An antibody Fv against a DUF2958 domain

The antibody covers a surface of strands, loops and a helix edge, where acidic side chains surround hydrophobic and aromatic patches. The target is a DUF2958 domain-containing protein from Spirochaetota, possibly just one domain of it. All structures here are models, and every effect on binding is computed from them rather than measured.

Target: MILLPLEIEEQIPLLYSTENYKPENVSVIIKYFYPCGSATWYVTEYSPADKLFFGFAELLRGEGELGYFSLAELSNFKDKYGIGIERDVNFSGCLLQVILNGKRP

Starting Fv: VH: QVQLVESGPEMRKPGESLKISCKTSGYTFTDNFVAWVRQLPGKGLQWMGIINPDSGNTRYHPSVQGHVTMSTDSSLTTAYLQWSSLKASDTGIYYCARVNMGTFSRPIFDSWGQGTLVTVSS VL: DIQLTQSPDSLAVSLGERATINCKSSQSLYSSRLNRNQLAWYQHKSGQPPKLLFFWASTRASGVSDRFSGSGSGTDFTLTIDNLQAEDVALYYCQHHGYNSWNFGQGTKLEIK

H: and L: mark the heavy and light chains, each numbered sequentially, and unprefixed residues belong to the target. Each mutant is built on and compared with the template, the best design so far.

Q: What happens with R to S at position H:59, T to I at H:103 and R to M at L:33? H:R59 grazes D50, H:T103 hydrogen-bonds to E73, and L:R33 forms salt bridges with E19 and E45.

A: Predicted binding is greatly reduced, and no reliable pose emerges. Removing polar partners from these acidic residues is a plausible cause.

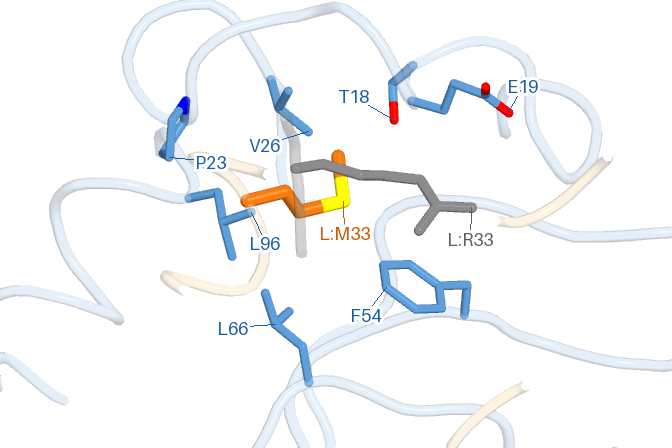
R to M at L:33 near T18, E19 and F54, with the old side chain gray, the new one orange and target residues blue. These views use one predicted model apiece and draw its polar contacts as dashes; the discussion ignores those that don't recur across predictions.

Q: What about M to L at position H:101, Y to F at L:99 and N to W at L:100? H:M101 and L:Y99 pack against L52 and Y68, L:Y99 also hydrogen-bonds to D50, and L:N100 touches Y16.

A: This is a predicted loss. The pose is uncertain, though tryptophan may crowd Y16.

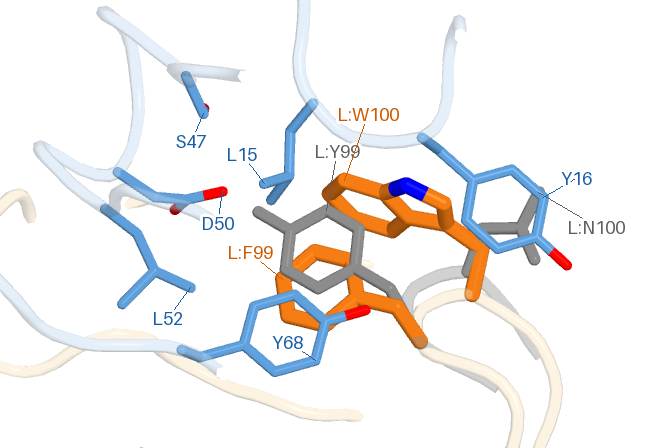
Y to F at L:99 and N to W at L:100, with Y16, D50, L52 and Y68.

Q: Next come N to K at position H:57, R to L at H:106 and S to G at L:31. The old residues bond to D50, E65 and E19, respectively. How does the mutant fare?

A: Predicted affinity decreases sharply, with no dependable pose. Disturbing these acid contacts together may cost more than lysine can recover near D50.

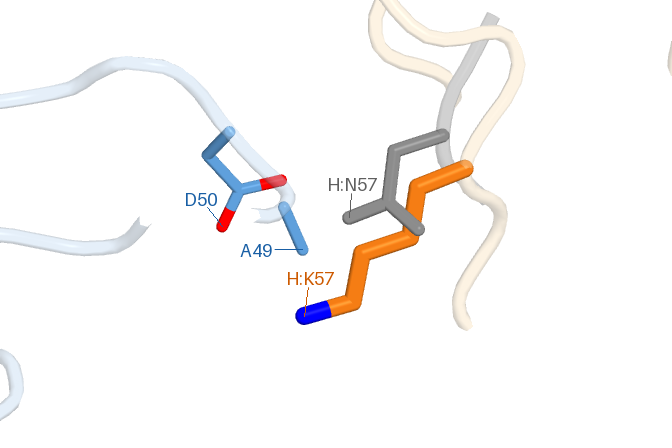
N to K at H:57, beside A49 and D50.

Q: What follows from N to S at position H:52, T to I at H:103 and R to K at L:33? H:N52 hydrogen-bonds to the D50 backbone, while the others engage E73 and the E19/E45 pair.

A: A large predicted loss follows, without a settled pose. Lysine keeps the charge, but serine is shorter than asparagine and isoleucine has no hydroxyl for E73.

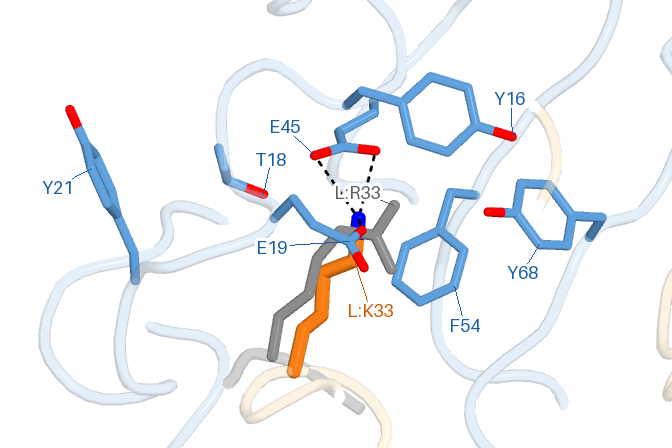
R to K at L:33, with E19, E45 and F54.

Q: And N to A at position H:57, G to R at H:102 and P to E at H:107? H:N57 bonds to D50, H:G102 skims Y68 and E73, and H:P107 rests on Y68.

A: Predicted binding is essentially unchanged. H:R102 forms a salt bridge with E73, and H:E107 hydrogen-bonds to Y16 and Y68. The lost H:57 bond and lost packing on A57 and L59 may offset these contacts.

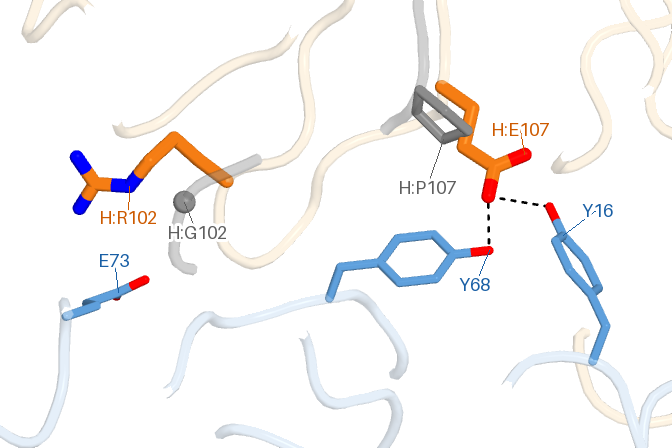
P to E at H:107 and G to R at H:102, with Y16, Y68 and E73.

Q: How about F to D at position H:33, T to D at H:103 and F to I at H:104? H:F33 lies against D50, H:T103 bonds to E73, and H:F104 covers A57, L59 and E65.

A: Predicted binding is much reduced, and the model cannot place the antibody confidently. The new aspartates are likely repelled by D50 and E73.

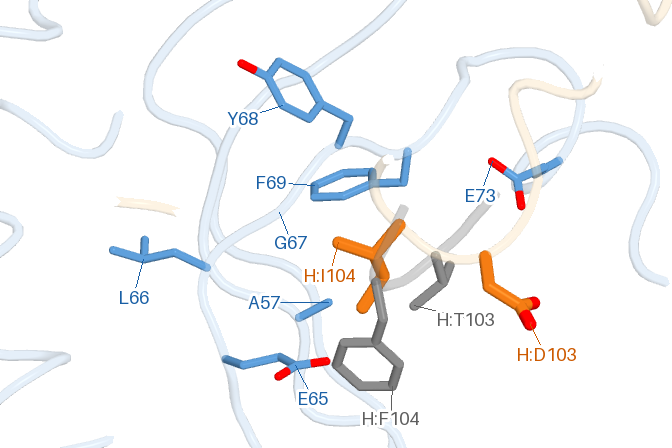
F to I at H:104 and T to D at H:103, with A57, E65 and E73.

Q: What do S to Y at position H:105, P to W at H:107 and Y to K at L:99 do? H:S105 brushes G67 and Y68, H:P107 touches Y68, and L:Y99 contacts L15, Y16, D50, L52 and Y68.

A: Predicted affinity holds about level, though the pose shifts. H:Y105 packs along L52 and Y68 to S70, L:K99 pairs with E19, and H:W107 makes little contact. The H:R106 bridge to E65 and the L:S31 and L:S32 bonds to E19 disappear, suggesting an even trade.

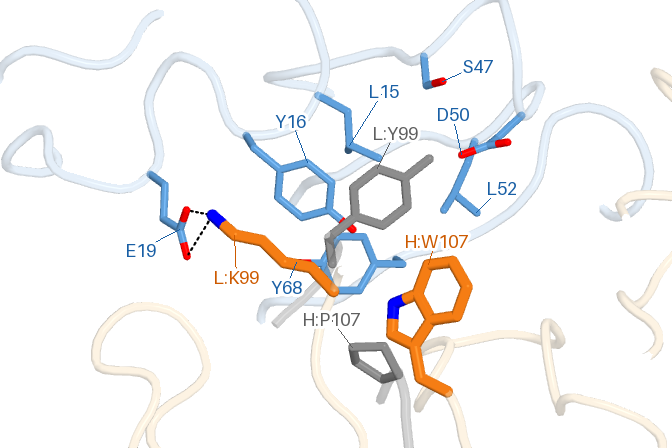
Y to K at L:99 and P to W at H:107, with Y16, E19, L52 and Y68.

Q: What of G to S at position H:102, S to L at L:32 and Y to F at L:99? H:G102 hardly contacts the target, L:S32 bonds backbone to backbone with E19, and L:Y99 bonds to D50.

A: There is no clear predicted change. L:L32 keeps the backbone bond, which needs no particular side chain. L:F99 loses D50 and Y68 but still packs on L15, Y16 and L52, which may suffice here.

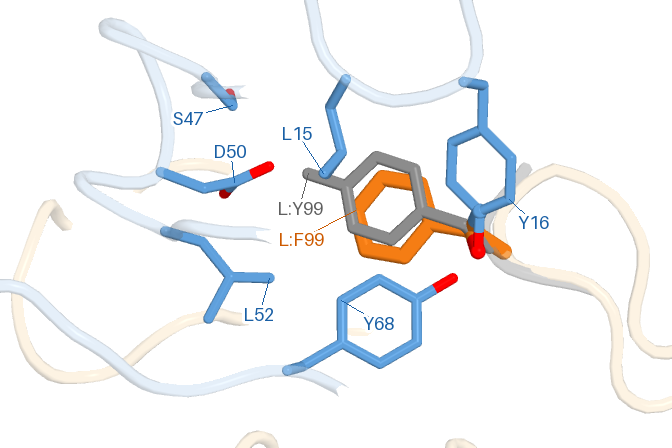
Y to F at L:99, with L15, Y16, D50 and L52.

Q: What comes of P to E at position H:107, R to K at L:36 and N to D at L:100? H:P107 touches Y68, L:R36 has no stable contact, and L:N100 touches Y16.

A: Predicted binding is improved, and this mutant becomes the template. None of the new side chains holds a steady contact. Instead, H:T28, H:T30 and H:D31 reach N76, while H:R106 releases E65 and L:S31 and L:S32 lose their bonds to E19. The benefit seems indirect and cannot be assigned to one mutation.

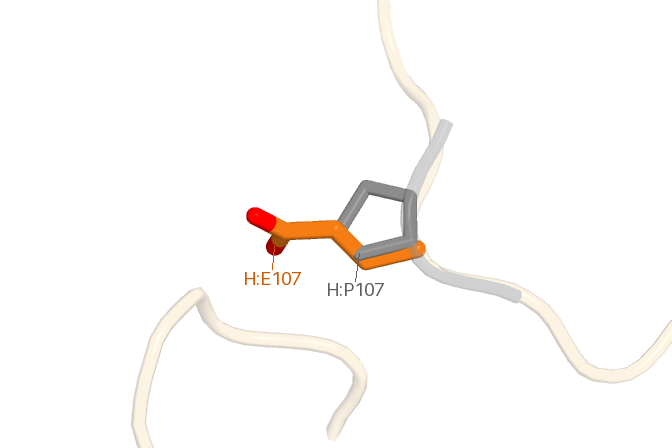
P to E at H:107, with the earlier binder overlaid on the mutant's pose and no target residue near enough to draw.

Q: What about D to E at position H:31, S to Y at H:55 and Y to F at L:99? The old residues hydrogen-bond to N76, the A49 backbone and D50, respectively.

A: Predicted affinity decreases. All these bonds vanish, as does the salt bridge from H:D54 to K51. The new residues offer only packing, apparently a poor substitute.

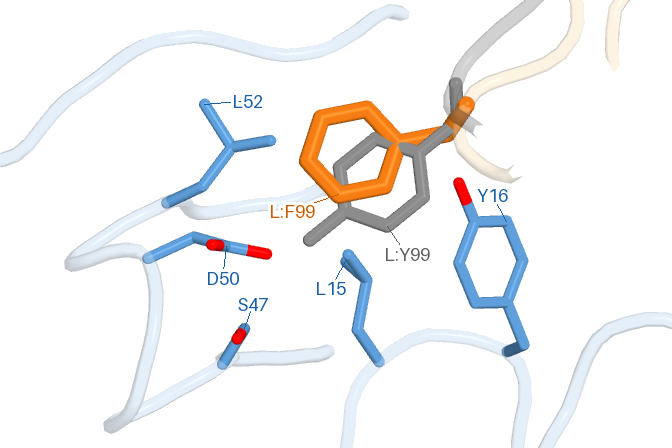
Y to F at L:99, beside Y16, D50 and L52.

Q: And S to E at position H:55, T to N at H:103 and R to T at L:33? H:S55 bonds to A49, H:T103 now bonds to both W41 and E73, and L:R33 pairs with E45.

A: The predicted loss is large, with no trustworthy pose. Threonine cannot replace the salt bridge, and glutamate probably sits badly near D50.

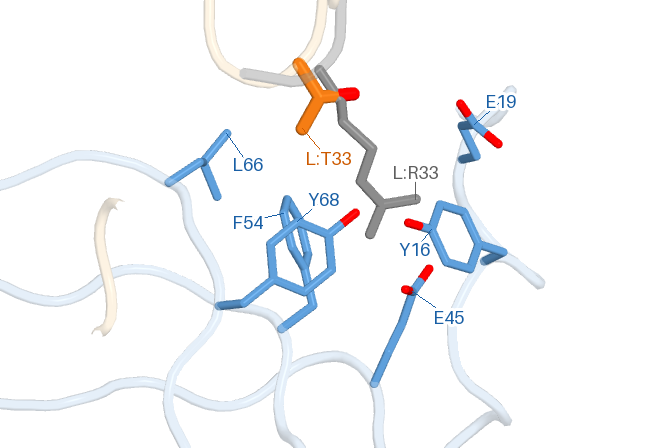
R to T at L:33, overlaid on the template's pose, with E19, E45 and F54.

Q: How do D to E at position H:31, S to G at H:55 and R to Y at L:33 fare? The old residues engage N76, A49 and K51, and E45 and F54, respectively.

A: Predicted binding is reduced. H:E31 keeps a bond to N76, but H:T28 and H:T30 let go of it, and H:G55 loses contact. L:Y33 packs on F54 and hydrogen-bonds to E45, perhaps only partly replacing the salt bridge.

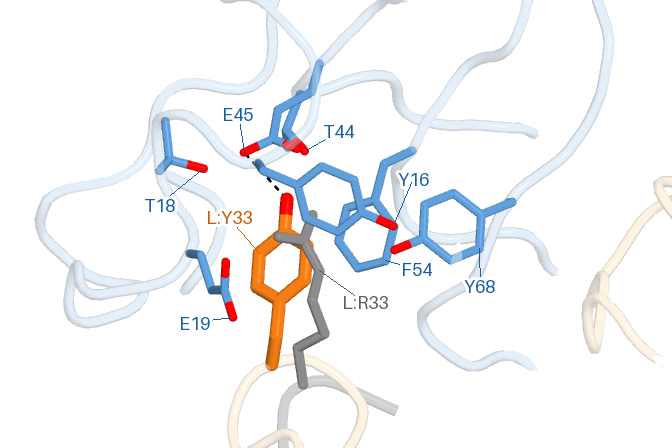
R to Y at L:33, with E19, E45 and F54.

Q: What happens with F to I at position H:33, D to S at H:54 and R to L at L:33? H:F33 now only grazes D50, H:D54 pairs with K51, and L:R33 pairs with E45.

A: Predicted affinity decreases steeply, and the pose is unresolved. Giving up charge pairs on both chains is the likely reason.

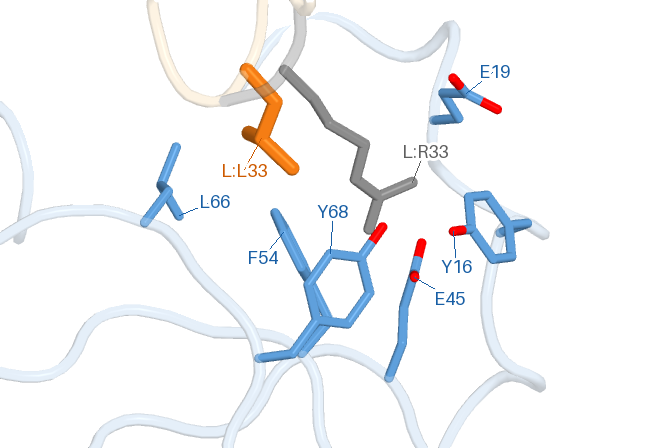
R to L at L:33, placed on the template's pose, with Y16, E45 and F54.

Q: What about R to K at position H:106, D to E at H:110 and G to S at L:98? None of the old residues has a steady target contact.

A: The result is a predicted gain, and these mutations are carried into the template. Of the new residues, only L:S98 even brushes the target, at Y16. H:E107 and L:Y99 gain packing on Y68 and H:N57 on D50, while H:F104 and H:S105 lose backbone bonds to Y68. The loops may settle differently, but the contacts give no clear explanation.

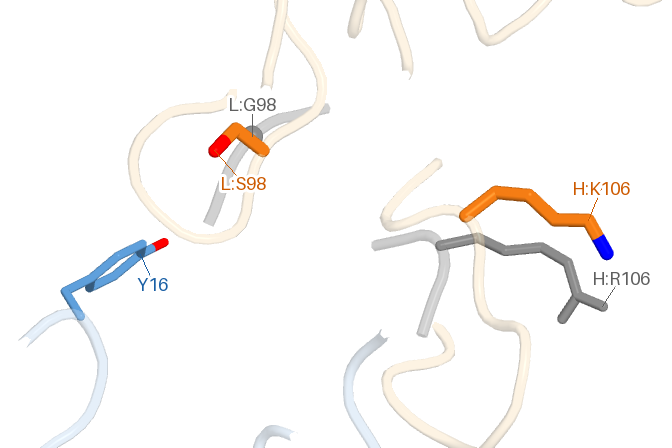
G to S at L:98 and R to K at H:106, with Y16.

Q: What follows from N to Y at position H:57, S to D at H:105 and Y to N at L:99? H:N57 and L:Y99 both bond to D50, L:Y99 also fills the patch around Y16 and L52, and H:S105 skims Y68.

A: Predicted binding is heavily reduced, with no convincing pose. Changing both partners of D50 while removing the L:99 ring may be too much at once.

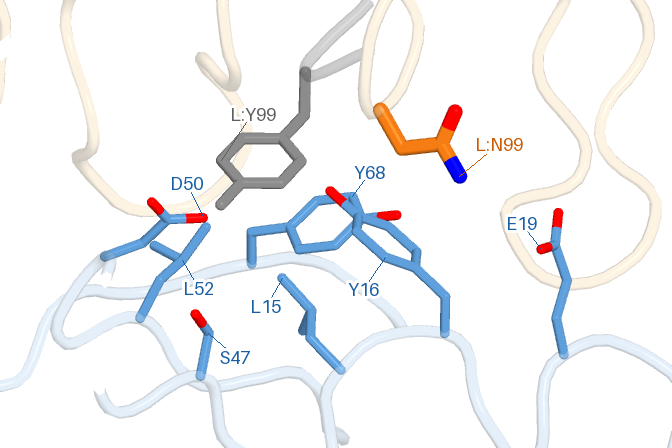
Y to N at L:99, with L15, Y16, D50, L52 and Y68.

Q: How about G to N at position H:102, F to M at H:104 and R to K at L:33? H:G102 lies loosely by Y68, F69 and E73, H:F104 covers A57, L59 and E65, and L:R33 contacts Y16, E19, E45 and F54.

A: This brings a large predicted loss. L:K33 bridges E19 and E45, and H:N102 adds little. H:M104 misses L59, and the H:D31 bond to N76 and H:D54 bridge to K51 break, suggesting that the heavy chain sits less well.

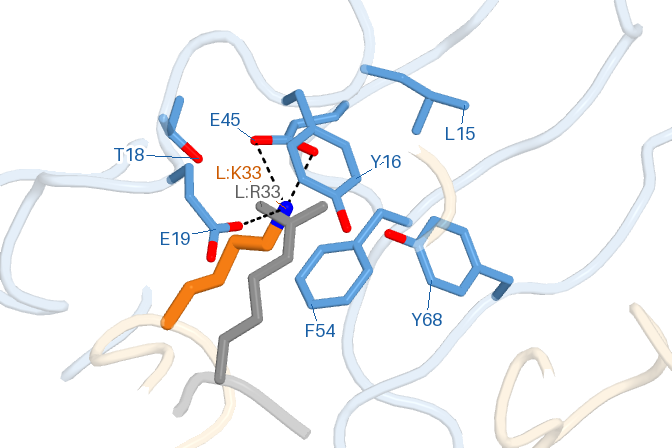
R to K at L:33, with Y16, E19, E45 and F54.

Q: What if F to M at position H:104 and R to K at L:33 come with D to E at L:100? The first two old residues sit as before, and L:D100 packs on Y16.

A: Again, predicted affinity decreases greatly. L:E100 keeps Y16, but the same L59, N76 and K51 contacts go. The repetition points to the shared mutations without separating them.

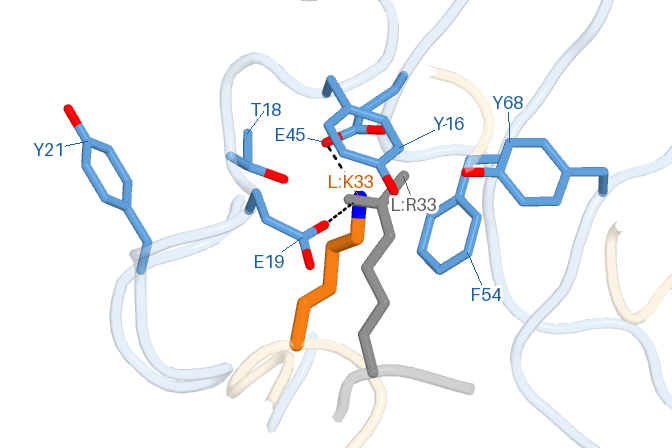
R to K at L:33, among T18, E19, E45 and F54.

Q: What do T to M at position H:30, T to L at H:103 and Y to M at L:99 do? H:T30 grazes A72 and N76, H:T103 bonds to W41 and E73, and L:Y99 spans the patch from Y16 to D50.

A: Predicted binding is far weaker. H:M30 only skims A72, H:L103 packs but loses the side-chain hydrogen bonds, and L:M99 keeps just Y16 and L52. Greasy bulk seems not to replace those hydroxyl contacts.

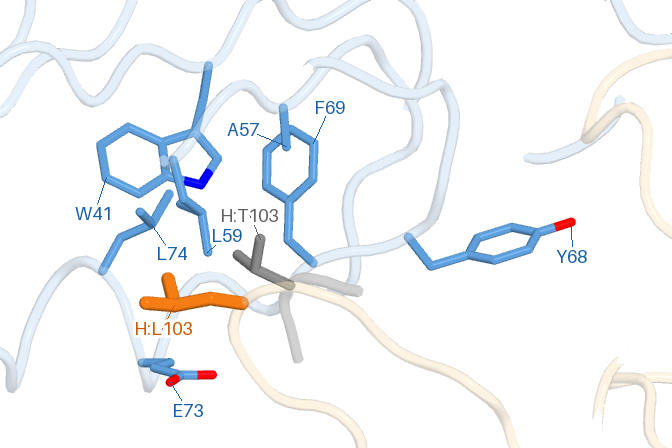
T to L at H:103, with W41, L59 and E73.

The best design carries H:K106, H:E107, H:E110, L:K36, L:S98 and L:D100. Its predicted binding is greatly improved over the start, and its modelled interface is moderately confident.

Final Fv: VH: QVQLVESGPEMRKPGESLKISCKTSGYTFTDNFVAWVRQLPGKGLQWMGIINPDSGNTRYHPSVQGHVTMSTDSSLTTAYLQWSSLKASDTGIYYCARVNMGTFSKEIFESWGQGTLVTVSS VL: DIQLTQSPDSLAVSLGERATINCKSSQSLYSSRLNKNQLAWYQHKSGQPPKLLFFWASTRASGVSDRFSGSGSGTDFTLTIDNLQAEDVALYYCQHHSYDSWNFGQGTKLEIK

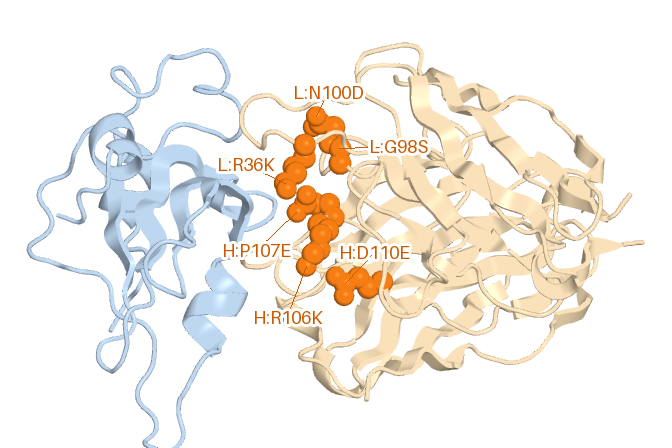
The final complex, with the target pale blue, the binder pale orange and side chains that differ from the start as orange spheres.

What does this target want? Since mutations always come in groups, each preference is an inference. The predictions favor arginine at L:33, pairing with E45 and lying on F54, and threonine at H:103, bonding to W41 and E73. Every mutant that replaces either has lower predicted affinity, as do those replacing the H:F104 ring over A57 and L59. Tyrosine at L:99 suits the hydrophobic patch beside D50, although phenylalanine and lysine each appear in a neutral mutant.

The predictions also favor small polar residues at H:52, H:55 and H:57 around A49 and D50, and aspartates at H:54 and H:31 for K51 and N76. They argue against putting acids directly against D50 or E73, and against trading hydrogen bonds for hydrophobic bulk. The predicted gains come from mostly modest changes at the edge of the interface that leave the main contact residues in place.